# Side-chain swaps in a minibinder against a Carnobacterium histidine kinase domain

The target was the histidine kinase N-terminal domain-containing protein from Carnobacterium.

Target sequence: MNQKIYDYLKKHDLEFIDYWVNEYYIHSNEHTLRASEKDYLIEYRKECLFLFQASLDTQMKKTNLSDICQGIGEDRAAMSTPFKEVYFNFFEYSKAMLEFLIQHKKEEKIAVSYEELLEYMLLVRKHETENSYAIYSGYMDYTFKAVL

Starting minibinder: MKTSEQILREVAGKLSDEQAYEAYTRYWALRKALMPKGGEPTPEFSRKFEELLAELEELVAAQ

Predicted structure:
Amino acid sequence: MNQKIYDYLKKHDLEFIDYWVNEYYIHSNEHTLRASEKDYLIEYRKECLFLFQASLDTQMKKTNLSDICQGIGEDRAAMSTPFKEVYFNFFEYSKAMLEFLIQHKKEEKIAVSYEELLEYMLLVRKHETENSYAIYSGYMDYTFKAVL
Amino acid sequence: MKTSEQILREVAGKLSDEQAYEAYTRYWALRKALMPKGGEPTPEFSRKFEELLAELEELVAAQ
Repeated sequence: MNQKIYDYLKKHDLEFIDYWVNEYYIHSNEHTLRASEKDYLIEYRKECLFLFQASLDTQMKKTNLSDICQGIGEDRAAMSTPFKEVYFNFFEYSKAMLEFLIQHKKEEKIAVSYEELLEYMLLVRKHETENSYAIYSGYMDYTFKAVL
Repeated sequence: MKTSEQILREVAGKLSDEQAYEAYTRYWALRKALMPKGGEPTPEFSRKFEELLAELEELVAAQ
């Protein structure tokens, strides 16, 4: 685990979440589906901040988010979010994180090599594999229960 | 009908970022302890969730 990148993301968590929301999520079909709901974007941002902070804590504590991710999947199914949107938004998030870190490296705000960024993103990818499986499992569990 | 997660998200949206983080932390701890994977809310979960909501609404009102 790269301590410089971890500390940077923890310090700049609000800035990263605002980047994700403003540059990615606001353009998503999921946001389009929810755009008429009062305060949904504010509510979504706070959920994202919690999940991001919790995911960083799992790196330090060597824990996982599987129970939370399962519940997130169930919630999205209960909200009738199309599975496609849940699937794509999850992977766009890691793309946004890498872009954020690359931009901040190019602006000399963080002193790390591209090799360090890639190694950190491989760690992130490992956690994302586990978390996405849990999200999809929760989504499918809810969907099958609602049908049966 | 709104899920417990939807209800929490709406209340947390009215809180500061720091208070919202704590609300979500308490919610997921409660859910892990009292709600079976993929199951219906239990009466005990529902009672504890209502207690959490009452506390959060007091925080909202105090702003």

All structures and binding outcomes described here were computed rather than measured.

## 1. G13R

The model indicated that G13R greatly weakened the interface with the target. In the starting design, Gly13 of the binder's first helix had hydrogen-bonded through its backbone to target Lys46. With arginine there, the binder could not be placed reliably. A long, positive side chain may have crowded this close approach and repelled the lysine. The starting design remained the running best.

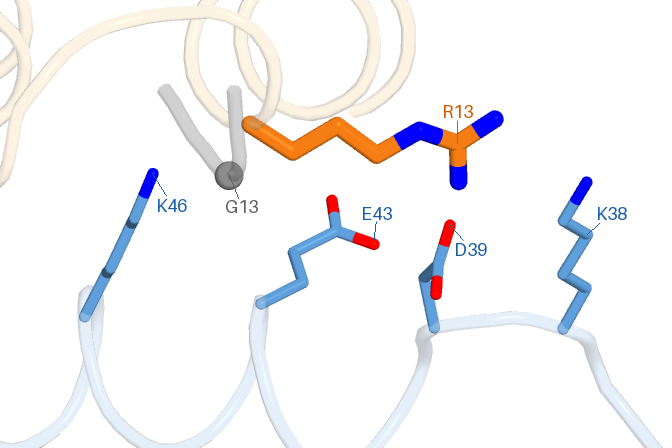
G13R near target Lys38, Asp39, Glu43 and Lys46, with the old side chain in gray, the new one in orange and target residues in blue. In every panel, a dashed line is a polar contact in that particular model; a bond that most other predictions lack is treated as absent in the text.

## 2. T3K

With T3K, the binder was predicted to grip the target less well. Thr3, in the binder's N-terminal loop, had grazed target Asp75 and Ala78, whereas the lysine found no lasting partner. Binder Met1 settled against target Asp75 and Met79, but binder Glu5 lost its packing against Asp75 and came near the like-charged target Glu47. Binder Arg9 also lost its salt bridge to Asp75 and its contact with target Glu43. This rearrangement probably cost more than it returned, and the swap was dropped.

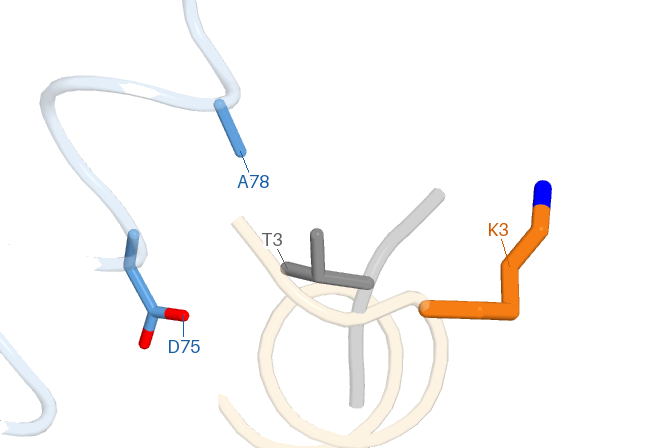
T3K beside target Asp75 and Ala78.

## 3. L15F

The computed outcome of L15F for engagement of the target was a large loss. Leu15, in the loop between the binder's first two helices, had made a backbone hydrogen bond to target Lys46, and the mutant had no dependable bound structure. Phenylalanine offers the same backbone groups, so the harm was probably indirect, perhaps through a change in the loop's shape. Leucine was retained.

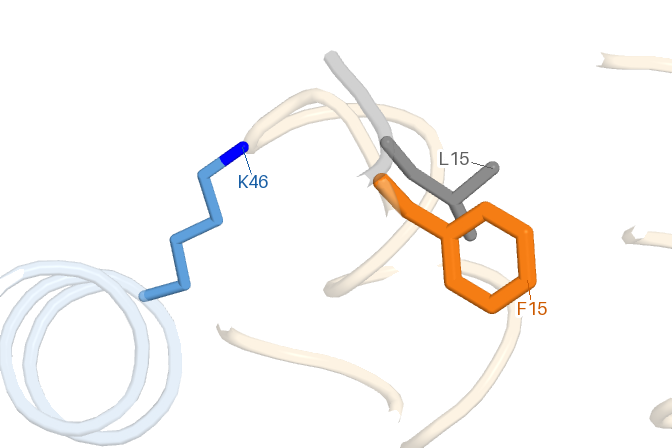
L15F laid onto the earlier design's pose, with target Lys46.

## 4. Y21N

Predicted binding strength for the Y21N mutant was far lower than for the running best. Tyr21, on the binder's second helix, had rested against target Phe50 and Gln53. With asparagine, the model settled on no convincing complex. The much shorter side chain may have been unable to reach across to these residues, and the swap was discarded.

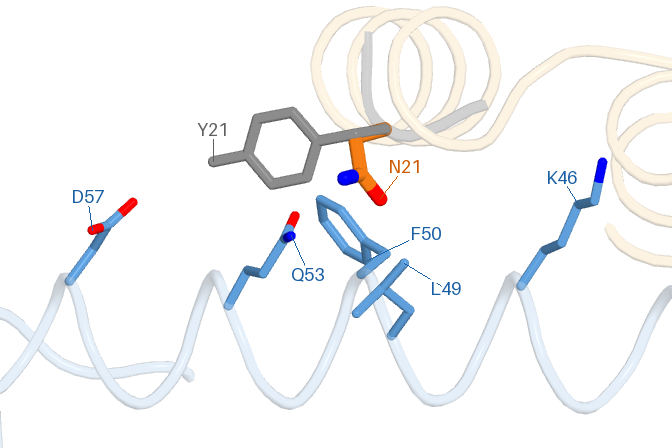
Y21N laid onto the earlier design's pose, with target Lys46, Leu49, Phe50, Gln53 and Asp57.

## 5. L15G

Under L15G, modelled affinity for the target fell sharply. The binder's position became uncertain, and with it the backbone hydrogen bond from residue 15 to target Lys46. Glycine removes the side chain and loosens the backbone. Since both a larger and a smaller residue had fared poorly, leucine's particular shape may have been what held the loop in place. The running best was unchanged.

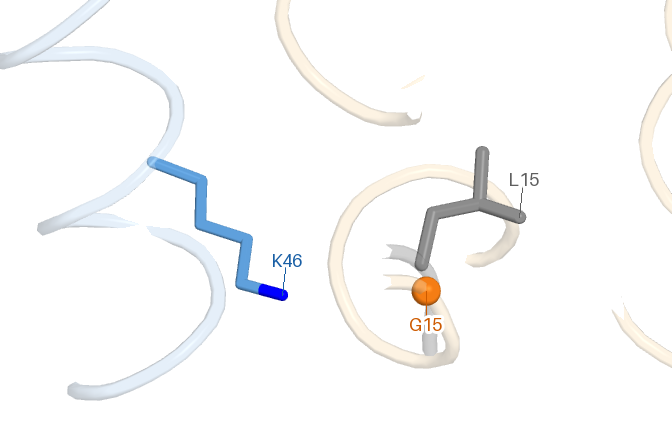
L15G laid onto the earlier design's pose, with target Lys46.

## 6. E50R

Against the running best, the E50R mutant won on predicted affinity. Position 50 lay on the binder's third helix, and neither glutamate nor arginine kept up any contact with the target, so the contacts did not explain the gain. The charge reversal might have affected the binder's own fold or its longer-range attraction to acidic parts of the target. This mutant became the running best.

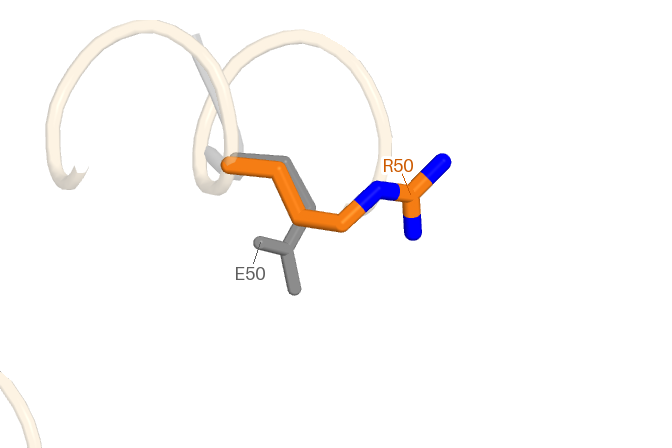
E50R, with no target residue close enough to be drawn.

## 7. E40D

The model indicated that E40D left the interface about as strong as before. Glu40, in a binder loop, had formed a salt bridge with target Lys145 in the starting design, but it had no persistent target contact in the running best. Aspartate had none either. Shortening a side chain that was already disengaged, while keeping its charge, apparently mattered little. The swap was not carried forward.

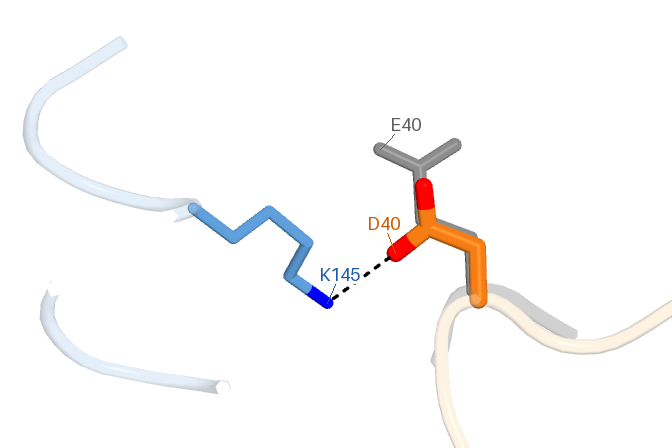
E40D near target Lys145.

## 8. Y24V

With Y24V, the binder was expected to grip the target far worse. Tyr24, on the binder's second helix, had lain against target Glu47 and Phe50, and the valine mutant gave no trustworthy binding arrangement. Valine is hydrophobic, but it is short, branched near the backbone and a poor helix former. It probably could not fill the space the ring had occupied, and tyrosine was kept.

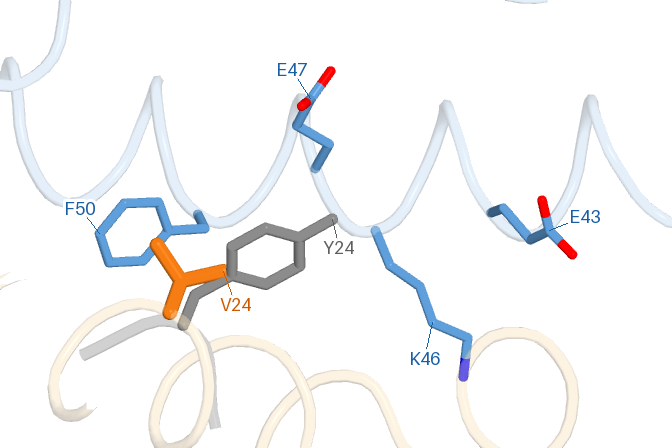
Y24V laid onto the earlier design's pose, with target Glu43, Lys46, Glu47 and Phe50.

## 9. Y21Q

For predicted engagement of the target, Y21Q brought essentially no change. Like the tyrosine, binder Gln21 made contact with target Phe50 and Gln53. It also reached target Leu49 and hydrogen-bonded to the backbone of target Lys46 and Phe50. An aromatic ring was therefore not required here. Glutamine is only one methylene longer than asparagine, which suggested that reach mattered. The running best kept Tyr21.

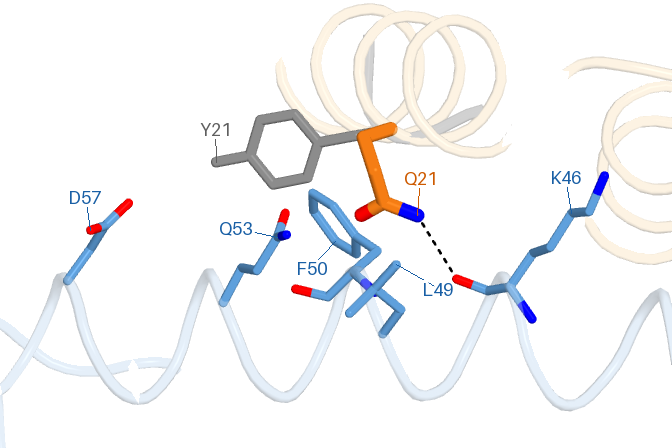
Y21Q among target Lys46, Leu49, Phe50, Gln53 and Asp57.

## 10. S16G + R31V

Computed binding strength for the S16G + R31V mutant was much lower than for the running best. Binder Ser16, in the loop after the first helix, had only brushed target Lys46, while binder Arg31, on the second helix, had formed a salt bridge with target Glu74. The mutant could not be positioned with confidence. Glycine may have slackened the loop, and valine cannot form a salt bridge, but the two effects could not be separated. Neither swap was kept.

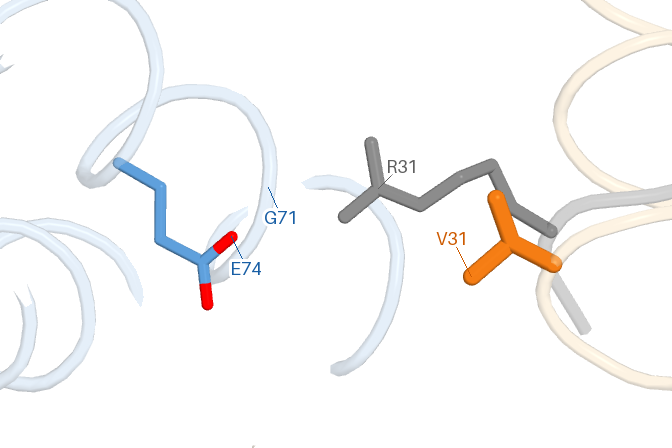
R31V laid onto the earlier design's pose, with target Gly71 and Glu74.

## 11. A12Y + D17R

Under A12Y + D17R, predicted affinity dropped steeply. Ala12, on the binder's first helix, had been in marginal contact with target Lys46. In the running best, Asp17 on the second helix had formed salt bridges with target Arg45 and Lys46 and leaned on target Leu49. No reliable complex emerged for the mutant. Arginine would bring positive charge to a positive patch, and tyrosine would add considerable bulk nearby. Either could have been responsible, and both were dropped.

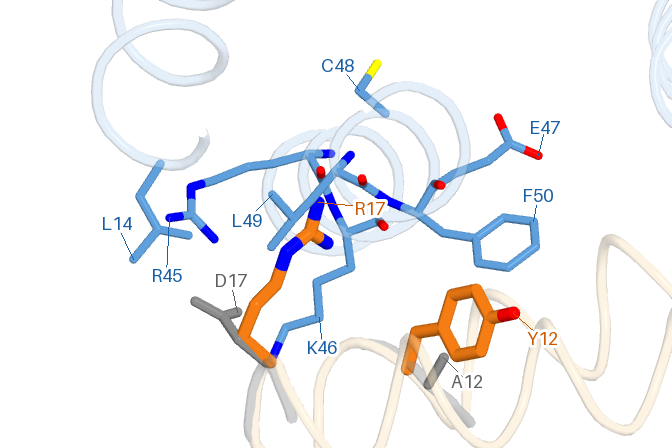
A12Y + D17R laid onto the earlier design's pose, with target residues including Arg45, Lys46, Glu47, Leu49 and Phe50.

## 12. R9K + A12P

Against the running best, the R9K + A12P mutant lost heavily on modelled affinity. Arg9, on the binder's first helix, had formed salt bridges with target Glu47 and Asp75 and lain along target Glu43, despite the nearby positive charge of target Arg76. Binder Ala12 had skimmed target Lys46. The mutant's placement was left unresolved. Lysine keeps the charge but bridges separate carboxylates less readily, and proline tends to break helices. Neither cause was isolated, and the pair was discarded.

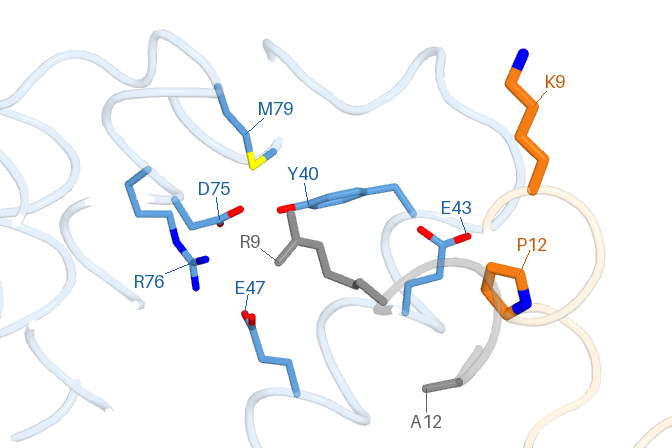
R9K + A12P laid onto the earlier design's pose, with target Tyr40, Glu43, Glu47, Asp75, Arg76 and Met79.

## 13. R31K

The model indicated that R31K left the strength of the interface roughly intact. Binder Arg31 had formed a salt bridge with target Glu74, whereas the lysine made only glancing contact with it. That bridge therefore seemed dispensable, at least while the position stayed positively charged. The running best retained arginine.

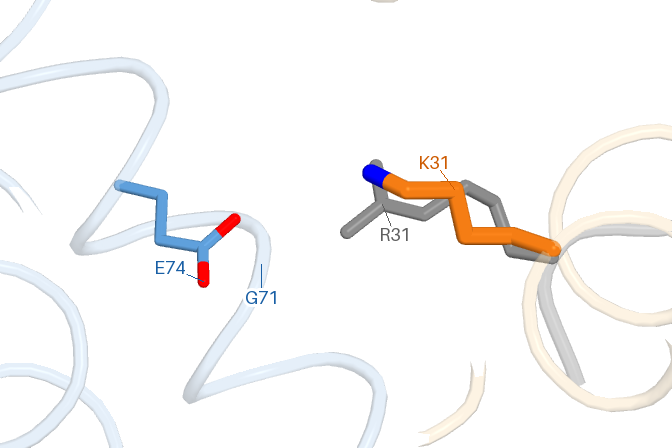
R31K beside target Gly71 and Glu74.

## 14. R9Y + E10Y

With R9Y + E10Y, the binder was predicted to hold the target far less firmly. Binder Tyr9 nestled against target Tyr40, Glu43 and Glu47 and hydrogen-bonded to target Glu47 and Arg76, but the arginine's salt bridges to Glu47 and Asp75 were gone. Binder Tyr10 scarcely reached target Glu43, against which the glutamate had rested.

Elsewhere, binder Arg31 and Lys32 gained salt bridges to target Asp75 and Asp67, respectively, while binder Asp17 lost its bridge to target Arg45. Removing positive charge from an acidic patch was a plausible cause of the loss, although the swaps were not separated. Neither was kept.

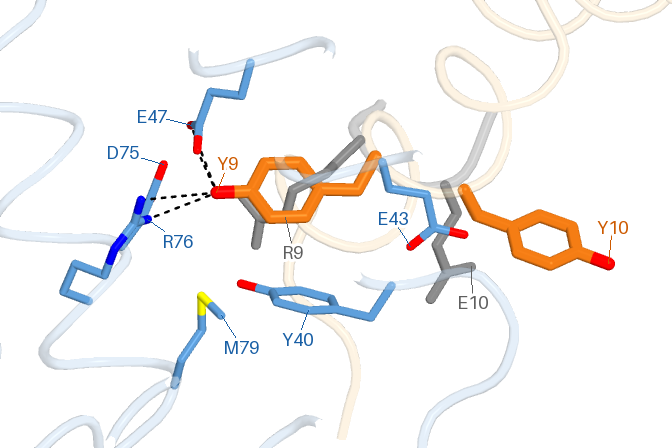
R9Y + E10Y among target Tyr40, Glu43, Glu47, Asp75, Arg76 and Met79.

## 15. Q6E

The predicted outcome of Q6E for engagement of the target was a severe loss. In the running best, Gln6 on the binder's first helix had sat against target Met79. Glutamate preserved that contact but placed a negative charge close to target Asp75. As the two side chains are nearly the same shape, repulsion was the likely explanation. A new hydrogen bond from binder Thr3 to Asp75 did not make up for the loss, and the swap was dropped.

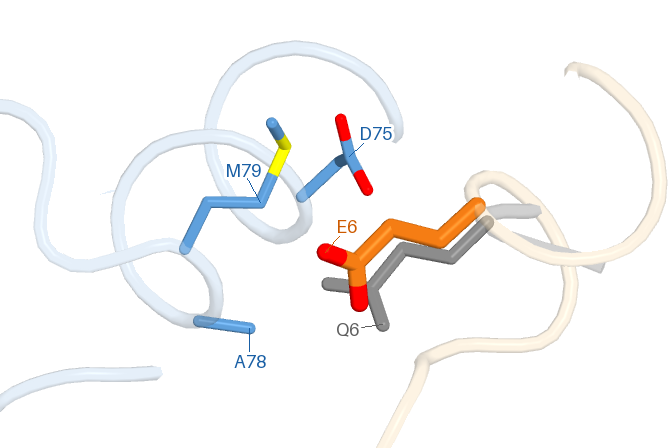
Q6E near target Asp75, Ala78 and Met79.

## 16. L15Y

Binding strength for the L15Y mutant was computed to be far below that of the running best. The binder, whose Leu15 backbone had hydrogen-bonded to target Lys46, again lacked a credible bound position. Tyrosine thus behaved like phenylalanine and glycine. This supported the inference that the loop depended on leucine's size and shape to present its backbone to the target. Leucine stayed.

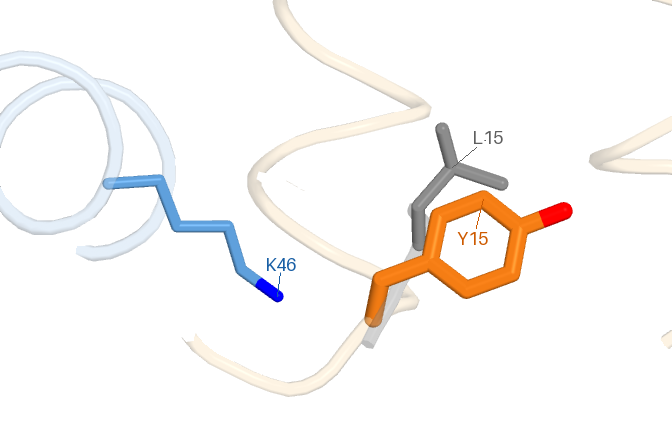
L15Y laid onto the earlier design's pose, with target Lys46.

## 17. Y21R

Under Y21R, predicted affinity for the target went up. Binder Arg21 gave up the tyrosine's contact with target Phe50, but it stayed against target Gln53 and added a hydrogen bond to it. Its positive charge may also have suited the nearby target Asp57. Taken with the asparagine and glutamine mutants, this suggested that the position needed sufficient length and benefited from a polar tip able to reach Gln53. The mutant, carrying E50R + Y21R, became the running best.

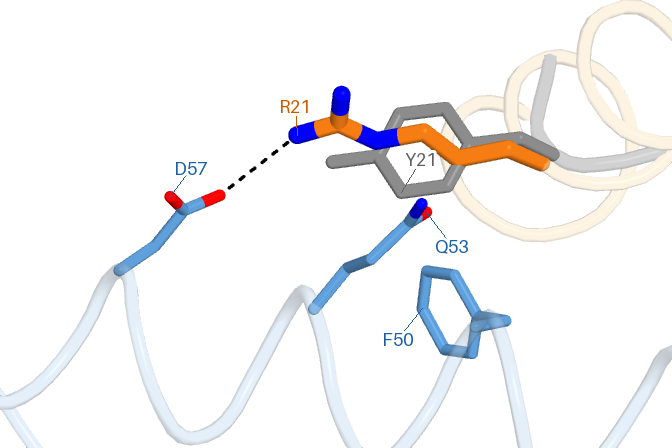
Y21R beside target Phe50, Gln53 and Asp57.

## 18. E5Y + Y24F

Against the running best, the E5Y + Y24F mutant came out ahead on computed affinity. Glu5, on the binder's first helix, had pressed against target Asp75, with its negative charge close to both that residue and target Glu74. Tyr5 removed this like-charge pairing, hydrogen-bonded to target Glu47 and fitted against target Glu47, Ile72 and Asp75. Binder Phe24 kept the tyrosine's contacts with target Glu47 and Phe50 and added one with target Lys46.

Binder Arg9 also gained packing against Glu47, while binder Gln6 parted from target Met79. Relief of repulsion and a closer fit of the rings could both have helped, so neither swap could be credited alone. Both entered the running best.

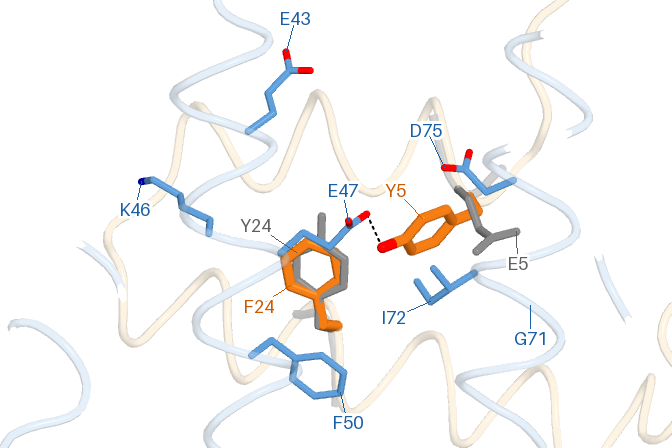
E5Y + Y24F among target Glu43, Lys46, Glu47, Phe50, Gly71, Ile72 and Asp75.

## 19. E10G

The model indicated that E10G neither strengthened nor weakened the interface appreciably. Binder Glu10 had lain against target Glu43, which glycine only just reached, and binder Gln6 gained a hydrogen bond to target Asp75. The glutamate's contact with another acidic residue had probably contributed little. The swap was not carried forward.

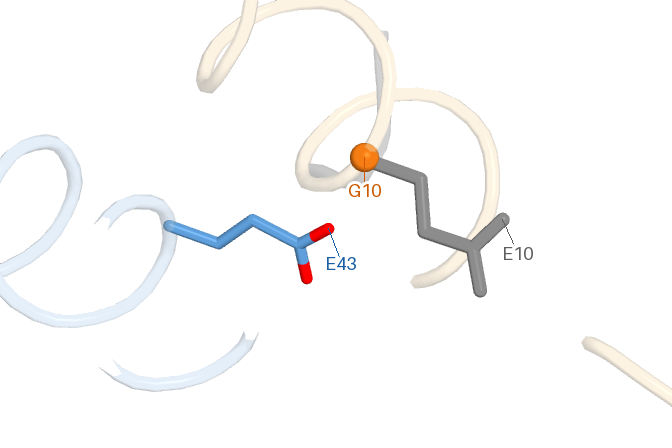
E10G beside target Glu43.

## The best design and what the target favored

The best design overall was mutant 18, which carried E5Y + Y21R + Y24F + E50R. It was predicted to bind far better than the starting design, and its interface was modelled with confidence. In this complex, binder Arg21 also formed a salt bridge with target Asp57.

Final sequence: MKTSYQILREVAGKLSDEQAREAFTRYWALRKALMPKGGEPTPEFSRKFRELLAELEELVAAQ

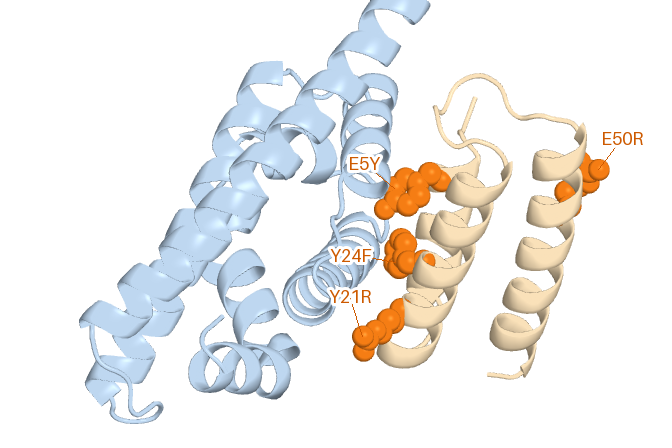
The whole final complex, with the target in pale blue, the binder in pale orange and the side chains that differ from the start as orange spheres.

The predictions favored a binder that matched the target's local charges. Facing the acidic patch of target Glu43, Glu47, Glu74 and Asp75, the best design used Arg9 for salt bridges and an uncharged Tyr5 for packing and hydrogen bonding. Facing target Arg45 and Lys46, it used an acidic Asp17, small residues at positions 12, 13 and 20, and a loop with Leu15 whose backbone bonded to Lys46.

Along the binder's second helix, the predictions favored a long polar side chain at position 21, with arginine the best of those tried, and an aromatic ring at 24 against target Phe50. Binder Trp28, which was never varied, covered target Phe50, Ile68 and Gly71. Arg50 helped without a steady target contact, while positions 10, 31 and 40 tolerated glycine, lysine and aspartate, respectively.

The predictions argued against added negative charge at binder position 6, lysine at 3, arginine at 13, short side chains at 21 or 24, and replacement of Leu15. They also suggested caution in changing Arg9 or Asp17, although those residues were altered only in paired swaps.